# A helical minibinder against ZapC

The starting design is a 76-residue minibinder that lays its first helix across the cell division protein ZapC from Rheinheimera. Every structure and binding effect described here comes from computation, and none has been measured.

Target sequence: MSASTPSAKWQWLVPSQEHSQLQLDTGVAVQTTPFSPQQLVTIEETHFTLEQAQYYWTFWHALEQLHFSEAACFAATVDALCCQQFVRQTGHKSWGFNQVSQHFQPTIAELVFLAGRASMLAIVTNNYGASSQLLLLDSGENLQGKQLLAGQAVVVLNDRLQPALQQKPAPHRHFAKSA

Starting design: HKYSPKAERLIDRANALMFEIARLNVKIKRAEDRARKRGEDTKAELKRLRKKKAEAEAELAIVLKKLSIQLRKENQ

Predicted structure:
Amino acid sequence: MSASTPSAKWQWLVPSQEHSQLQLDTGVAVQTTPFSPQQLVTIEETHFTLEQAQYYWTFWHALEQLHFSEAACFAATVDALCCQQFVRQTGHKSWGFNQVSQHFQPTIAELVFLAGRASMLAIVTNNYGASSQLLLLDSGENLQGKQLLAGQAVVVLNDRLQPALQQKPAPHRHFAKSA
Amino acid sequence: HKYSPKAERLIDRANALMFEIARLNVKIKRAEDRARKRGEDTKAELKRLRKKKAEAEAELAIVLKKLSIQLRKENQ
């Protein structure tokens, strides 16, 4: 019923010469993610899978707590799913953030804070044991003053992550298709 | 191979049910976690969700049986 309800007819549009970012075709709209081909693993199955639907709802329910508009929640959910499913694991960037915990093991879709020059909200997409991949939900500067943007993937050691026990309202987040 | 319209409708229904069961599984897990981690009373919510899941699973079993019969006919 809803345009945001996954179905087997949803398809990934793999980046090509005609478009430079991973997209999701829902049959009624095309959602563009921030991820370019250099960031992505090879995508062999283009139809939306049951596993992807399970993680989609897992991310959706975590993100809806942030009082996004429906469109923003959908965009953030798709970006988190793509980060989990298709974005290559890079080396960690832990020196850009303060250590804020010990022995923390985040779960998938857990909301966390990173401590750069300012606190940045993120959602955990993968846990590799000692480190995790996150989708940033806030823009901000890391400790070296480098600007990071909402929608970027980052990998850090788990001791850089603090659970977000009180949900911070997300700033109004535009779905931006910047070139 | 291309399937007949009847087989295609059964495939579409089976897929829709499987996706709904996946959604219900996520909701059930979240309700269980709230009860376990936060002490929330989720008994009524869990009963409702598990009933919906059982209904979807029962329909899926029927649809898959019909699909098996239909595909056997199309192979003759």

At one end of the site, binder Asp12 forms a salt bridge with target Lys9, and binder Asn15 rests on target Ala8. In the middle, binder Phe19 nestles among target Pro6, Ser7, Ala8, Phe48, Leu50 and Ala53, while binder Met18 also touches Leu50. Binder Arg23, Val26, Lys27 and Arg30 then follow a helical stretch of the target bearing Gln54, Trp57 and His61.

Each candidate makes changes to the working design, meaning the best binder predicted so far.

## The loops and the Trp57 surface

Would p.Asp12Arg with p.Arg23Glu, replacing the partners of target Lys9 and Trp57, likely compromise the binder's hold?

Prediction: Yes, likely severely. No reliable binding arrangement emerges, and the starting design stays. Arg12 would face a like charge in target Lys9, and Glu23 may cover Trp57 poorly, but their effects cannot be separated.

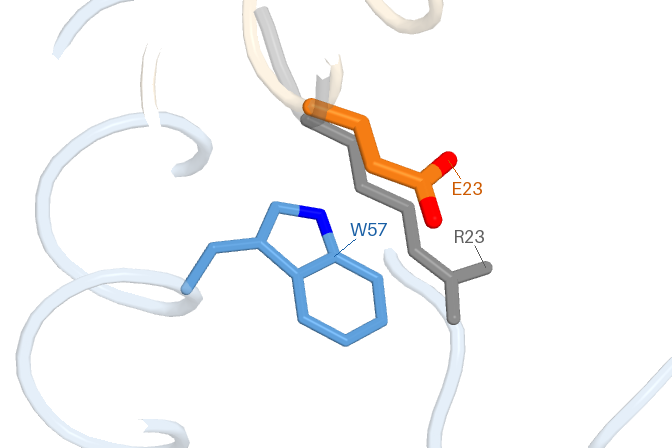
The p.Arg23Glu change beside target Trp57, with the old side chain gray, the new one orange and the target residue blue. Throughout, dashed lines are the polar contacts of just the one model drawn; a bond that most other predictions lack is treated as absent in the text.

Binder Phe19 fills the pocket between the target's loops and helix, and Arg23 lies against target Trp57. Is a candidate with p.Phe19Tyr and p.Arg23Ser expected to bind more tightly or more loosely than the working design?

Prediction: Far more loosely. Its placement becomes uncertain, and neither change is kept. Serine may be too short to cover Trp57, though the tyrosine could also contribute.

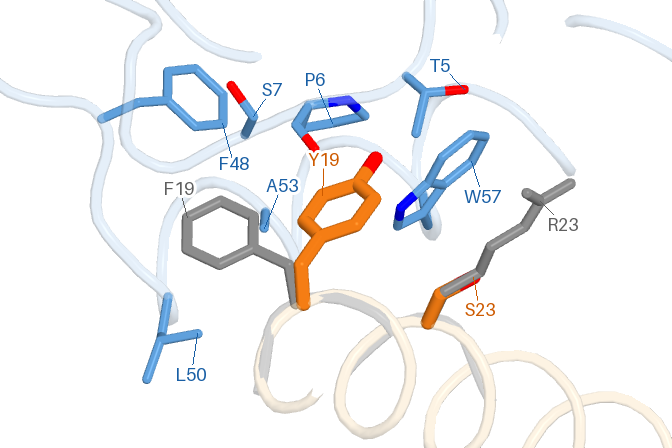
The p.Phe19Tyr and p.Arg23Ser candidate laid onto the earlier pose, near target Pro6, Phe48, Leu50 and Trp57.

What is the binding outcome of p.Asp12Trp, at the salt bridge to target Lys9, together with p.Val26Leu, at the contact with target Gln54 and Trp57?

Prediction: A reduction. The candidate has no dependable fit and is set aside. Tryptophan cannot form the salt bridge, and leucine needs more room than valine, so either could be responsible.

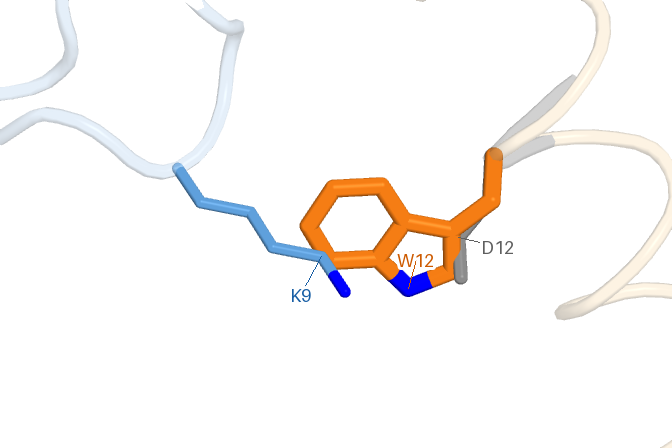
The p.Asp12Trp change laid onto the earlier pose, beside target Lys9.

Would a candidate with p.Phe19Val, in the pocket by target Phe48, plus p.Val26Leu, against target Gln54 and Trp57, bind the target better or worse than the working design?

Prediction: Much worse than the working design. No convincing complex forms, and both changes are dropped. Valine probably underfills the pocket, but this pair does not isolate that effect.

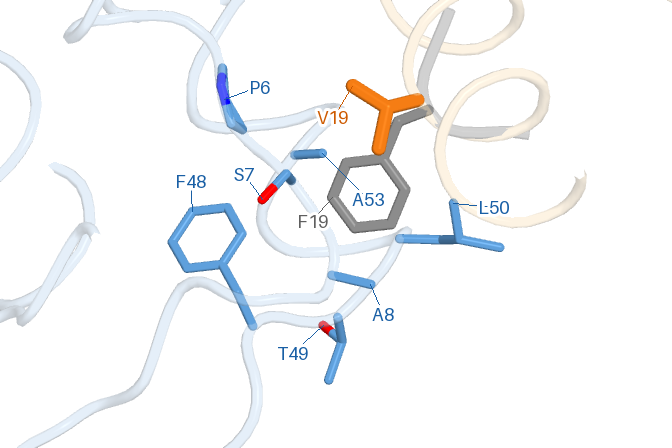
The p.Phe19Val change laid onto the earlier pose, among target Pro6, Ala8, Phe48, Leu50 and Ala53.

Would p.Phe19Leu and p.Val26Lys, at that same pocket and the same Gln54 and Trp57 contact, likely weaken the hold on the target?

Prediction: Unlikely; the hold probably stays about the same. The binder sits differently, however, with Leu19 against target Trp57 and Lys26 in a salt bridge with target Glu64. These contacts may offset those lost, so the result does not show that leucine suits the original pocket. The starting design remains the working design.

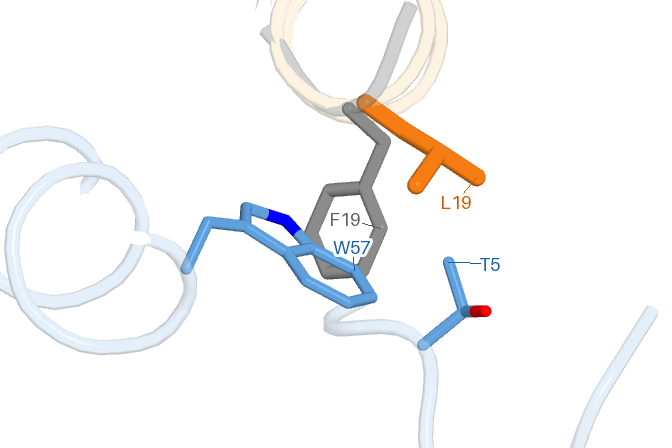
The p.Phe19Leu change near target Thr5 and Trp57, with the old binder laid onto the new pose.

## Around Leu50, and the binder's second helix

Binder Met18 leans on target Leu50. Relative to the working design, is p.Met18Lys modelled as a tighter or a looser binder?

Prediction: Much tighter, and Lys18 is carried forward. It still touches Leu50, so the contacts alone do not explain the gain. Possibly lysine's carbon chain preserves the nonpolar contact while its charged tip suits the surrounding water.

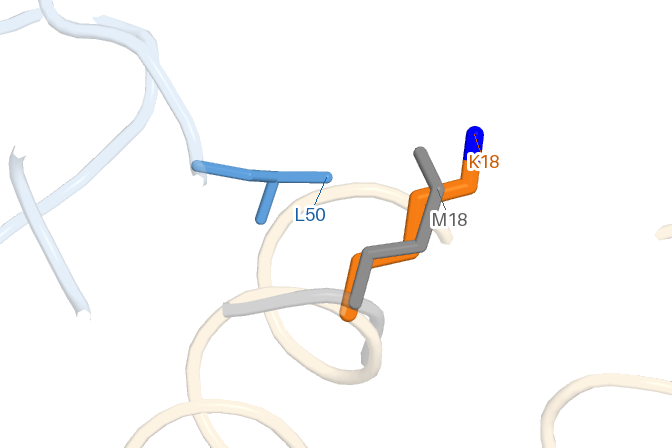
The p.Met18Lys change beside target Leu50.

Binder Lys47, on the second helix, makes no lasting contact with the target. What does p.Lys47Ala do to binding?

Prediction: No meaningful shift. Alanine does not engage the target either, which probably explains the indifference. The working design keeps Lys47.

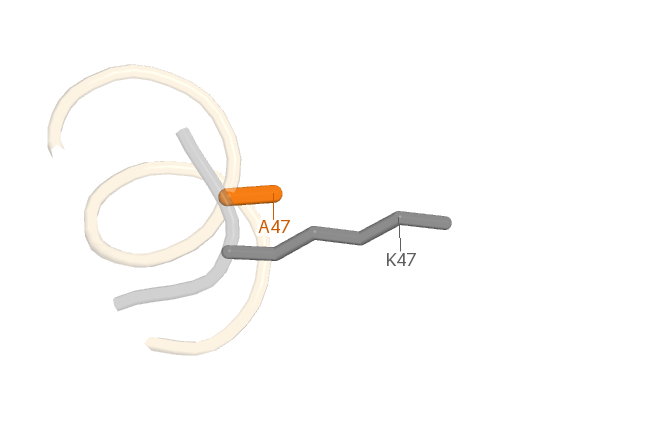
The p.Lys47Ala change, with no target residue near enough to draw.

Would the p.Phe19Ala candidate, which replaces the ring that sits among target Pro6, Phe48, Leu50 and their neighbours, bind better or worse than the working design?

Prediction: Far worse. The binder loses its defined position, and Phe19 stays. This single change shows that the side chain matters, presumably because a methyl group leaves most of the pocket empty.

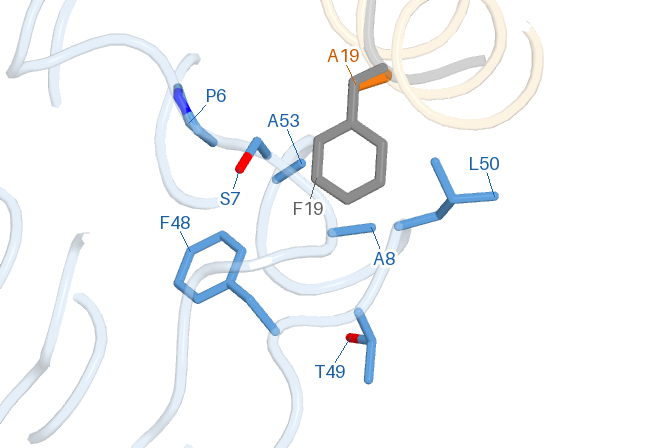
The p.Phe19Ala candidate laid onto the earlier pose, among target Pro6, Ala8, Phe48, Leu50 and Ala53.

## From the pocket to His61

Binder Val26 rests against target Gln54 and Trp57. Would p.Val26Leu alone likely compromise the hold?

Prediction: Yes, likely by a wide margin. No trustworthy placement is found, and Val26 is retained. Both residues are hydrophobic, so shape is the probable cause: the longer leucine may not fit where the helices meet.

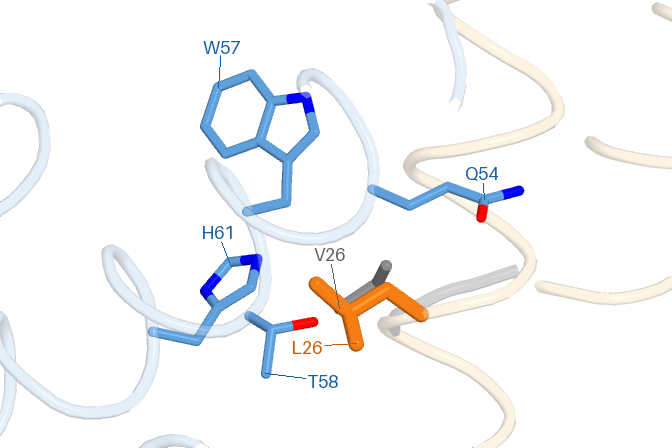
The p.Val26Leu candidate laid onto the earlier pose, by target Gln54, Trp57, Thr58 and His61.

Is p.Phe19Met, which replaces the ring next to target Phe48 and Leu50, expected to bind more tightly or more loosely than the working design?

Prediction: Far more loosely. The complex is poorly defined, and the change is discarded. Methionine is nonpolar, but its flexible chain probably cannot reproduce a broad, rigid ring.

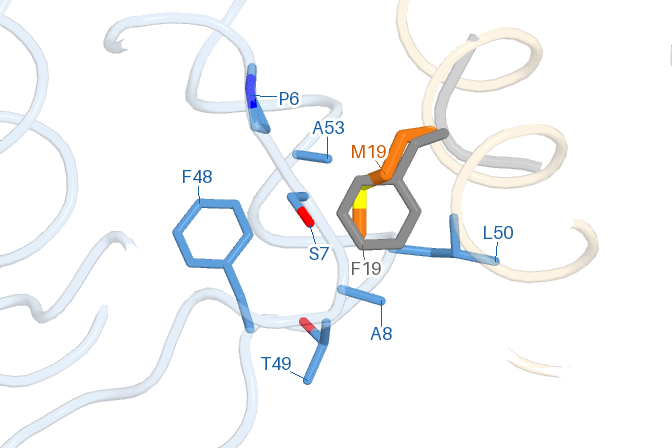
The p.Phe19Met change among target Pro6, Ala8, Phe48, Leu50 and Ala53.

Binder Arg30 lies against target His61. What is the binding outcome of p.Arg30Leu?

Prediction: An improvement, and Leu30 joins Lys18 in the working design. The partner is still His61. Leucine may offer that ring a nonpolar surface with less flexibility to lose on binding.

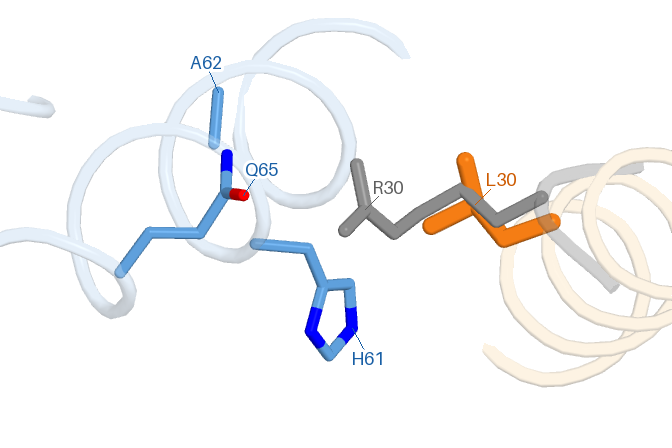
The p.Arg30Leu change near target His61, Ala62 and Gln65.

In the working design, Phe19 occupies the pocket and Arg38 reaches target Lys168. Would a candidate with p.Phe19Tyr and p.Arg38Phe bind better or worse?

Prediction: Much worse, so neither is adopted. Tyr19 keeps the pocket contacts, also touches target Thr49, and hydrogen-bonds to the backbone of target Phe48 and Thr49. Phe38 has no stable partner. Losing Arg38 may be the cost, though the pair leaves that open; added hydrogen bonds evidently do not guarantee a gain.

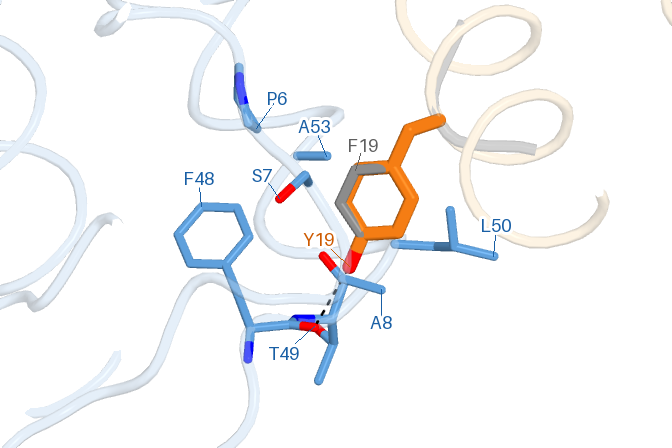
The p.Phe19Tyr change among target Pro6, Phe48, Thr49, Leu50 and Ala53.

## The Lys9 loop and the central face

Would p.Asp12Glu, at the bridge to target Lys9, and p.Val26Leu, against target Gln54 and Trp57, likely loosen the hold?

Prediction: Yes, probably greatly. The binder finds no clear seat, and the pair is dropped. Glutamate preserves the negative charge, and Leu26 is already unfavorable alone, so the leucine could account for the loss.

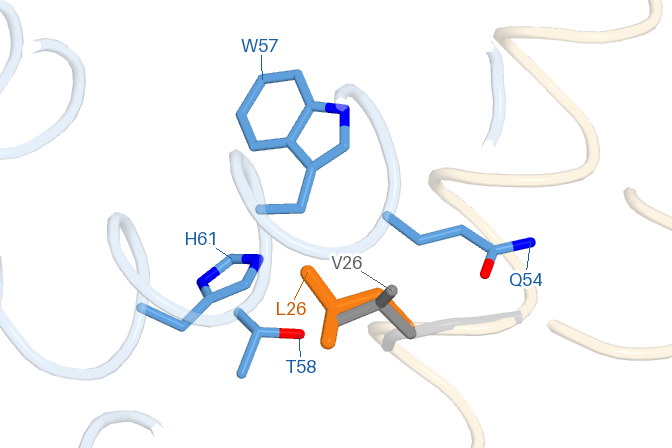
The p.Val26Leu change laid onto the earlier pose, near target Gln54, Trp57, Thr58 and His61.

Binder Asn15 touches target Ala8, beside the pocket holding binder Phe19. Do p.Asn15Tyr and p.Phe19Pro give a tighter or a looser binder in the model?

Prediction: A far looser one, with no settled orientation, and the working design stands. Proline removes the aromatic ring and tends to disrupt a helix, which may be explanation enough. The effect of Tyr15 itself is unknown.

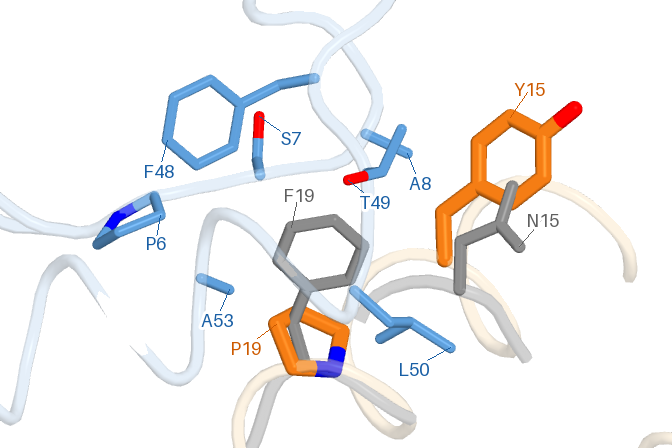
The p.Asn15Tyr and p.Phe19Pro candidate laid onto the earlier pose, by target Pro6, Ala8, Phe48 and Leu50.

Binder Arg23 stretches along target Trp57. What happens to binding with p.Arg23Val?

Prediction: A large reduction. The binder's position becomes unreliable, and the change is not kept. A short, branched side chain probably cannot reach across the tryptophan ring as arginine does.

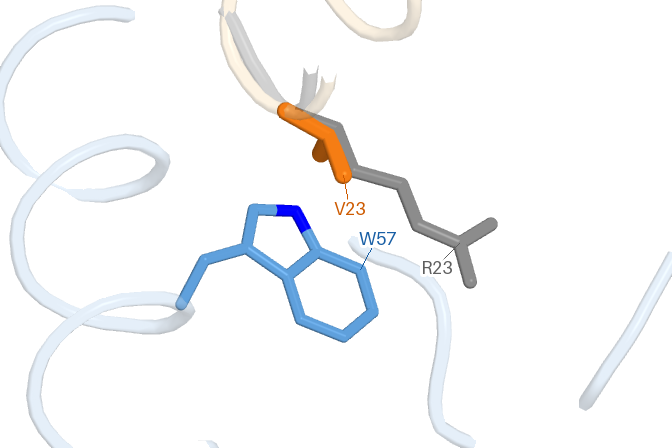
The p.Arg23Val candidate laid onto the earlier pose, beside target Trp57.

Would a candidate with p.Phe19Trp, in the pocket, and p.Arg38Trp, at the contact with target Lys168, bind better or worse than the working design?

Prediction: Far worse. No credible arrangement appears, and both are left behind. The double ring may be too large for the pocket, although replacing Arg38 could matter too.

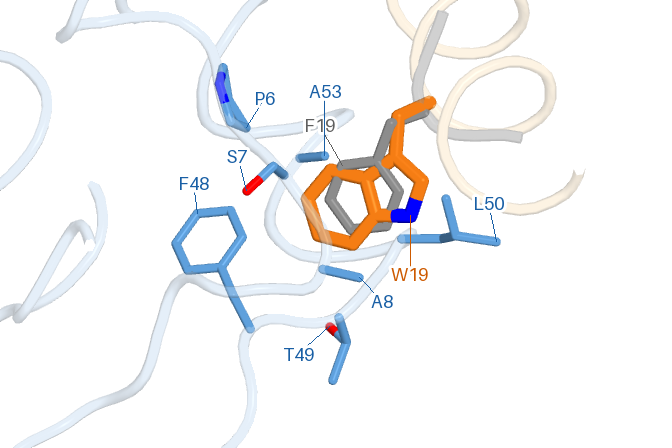
The p.Phe19Trp change among target Pro6, Ala8, Phe48, Leu50 and Ala53.

Binder Ala22 only grazes target Leu50 and Gln54, while Arg23 covers target Trp57. Would p.Ala22Val with p.Arg23His likely compromise the hold?

Prediction: Unlikely; the hold would probably tighten, and both changes enter the working design. Val22 fits against target Leu50, Ala53 and Gln54, apparently filling spare room. His23 keeps the Trp57 contact and adds a hydrogen bond to target His61. Either or both could supply the gain.

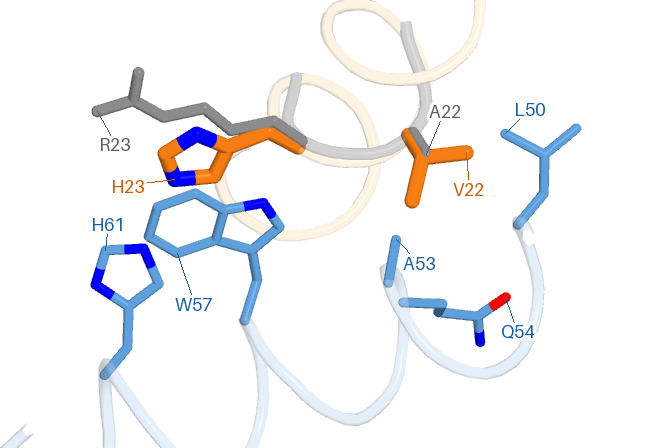
The p.Ala22Val and p.Arg23His changes with target Leu50, Ala53, Gln54, Trp57 and His61.

Binder Phe19 still sits in the pocket around target Phe48 and Leu50. Relative to this working design, is p.Phe19Tyr alone tighter or looser?

Prediction: Neither; computed affinity is about the same, and Phe19 stays. Tyr19 contacts target Pro6, Ser7, Ala8, Thr49, Leu50 and Ala53 and hydrogen-bonds to the Phe48 backbone. That bond may just repay the cost of stripping water from the hydroxyl. The earlier losses with tyrosine thus point toward the accompanying changes at 23 and 38, though the backgrounds differ.

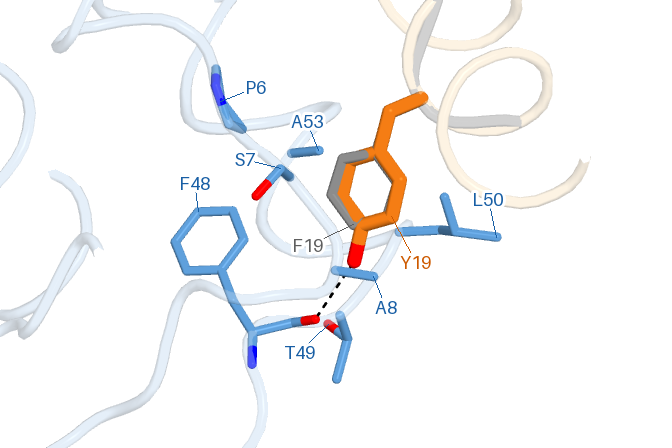
The p.Phe19Tyr change beside target Pro6, Ser7, Ala8, Phe48, Thr49, Leu50 and Ala53.

## The whole interface

The best design carries p.Met18Lys, p.Ala22Val, p.Arg23His and p.Arg30Leu. It is predicted to bind far better than the start, with a confidently modelled interface.

Final design: HKYSPKAERLIDRANALKFEIVHLNVKIKLAEDRARKRGEDTKAELKRLRKKKAEAEAELAIVLKKLSIQLRKENQ

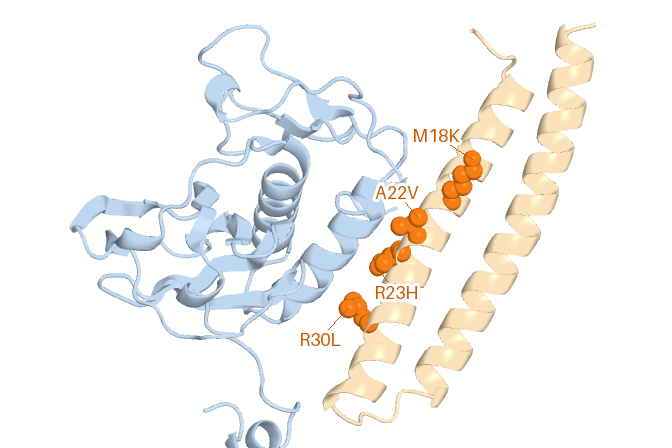
The final complex, with the target pale blue, the binder pale orange and the side chains that differ from the start as orange spheres.

The predictions favor a binder helix anchored by a single aromatic ring at 19, phenylalanine or, in the final background, tyrosine. They favor compact valines at 22 and 26 against the target helix, and a flat group at 23 that reaches target Trp57, with histidine also bonding to His61; the benefit of Val22 and His23 is known only as a pair. On the flanks, they prefer lysine at 18 beside target Leu50 and leucine at 30 against target His61. Binder Asp12 and Asn15 keep their contacts with target Lys9 and Ala8, although neither is tested alone.

The clearest things to avoid are alanine or methionine at 19, valine at 23 and leucine at 26, each of which sharply lowers predicted binding by itself. Valine, proline or tryptophan at 19, serine or glutamate at 23, and aromatic replacements for binder Arg38 also look unfavorable, but that evidence comes only from paired changes.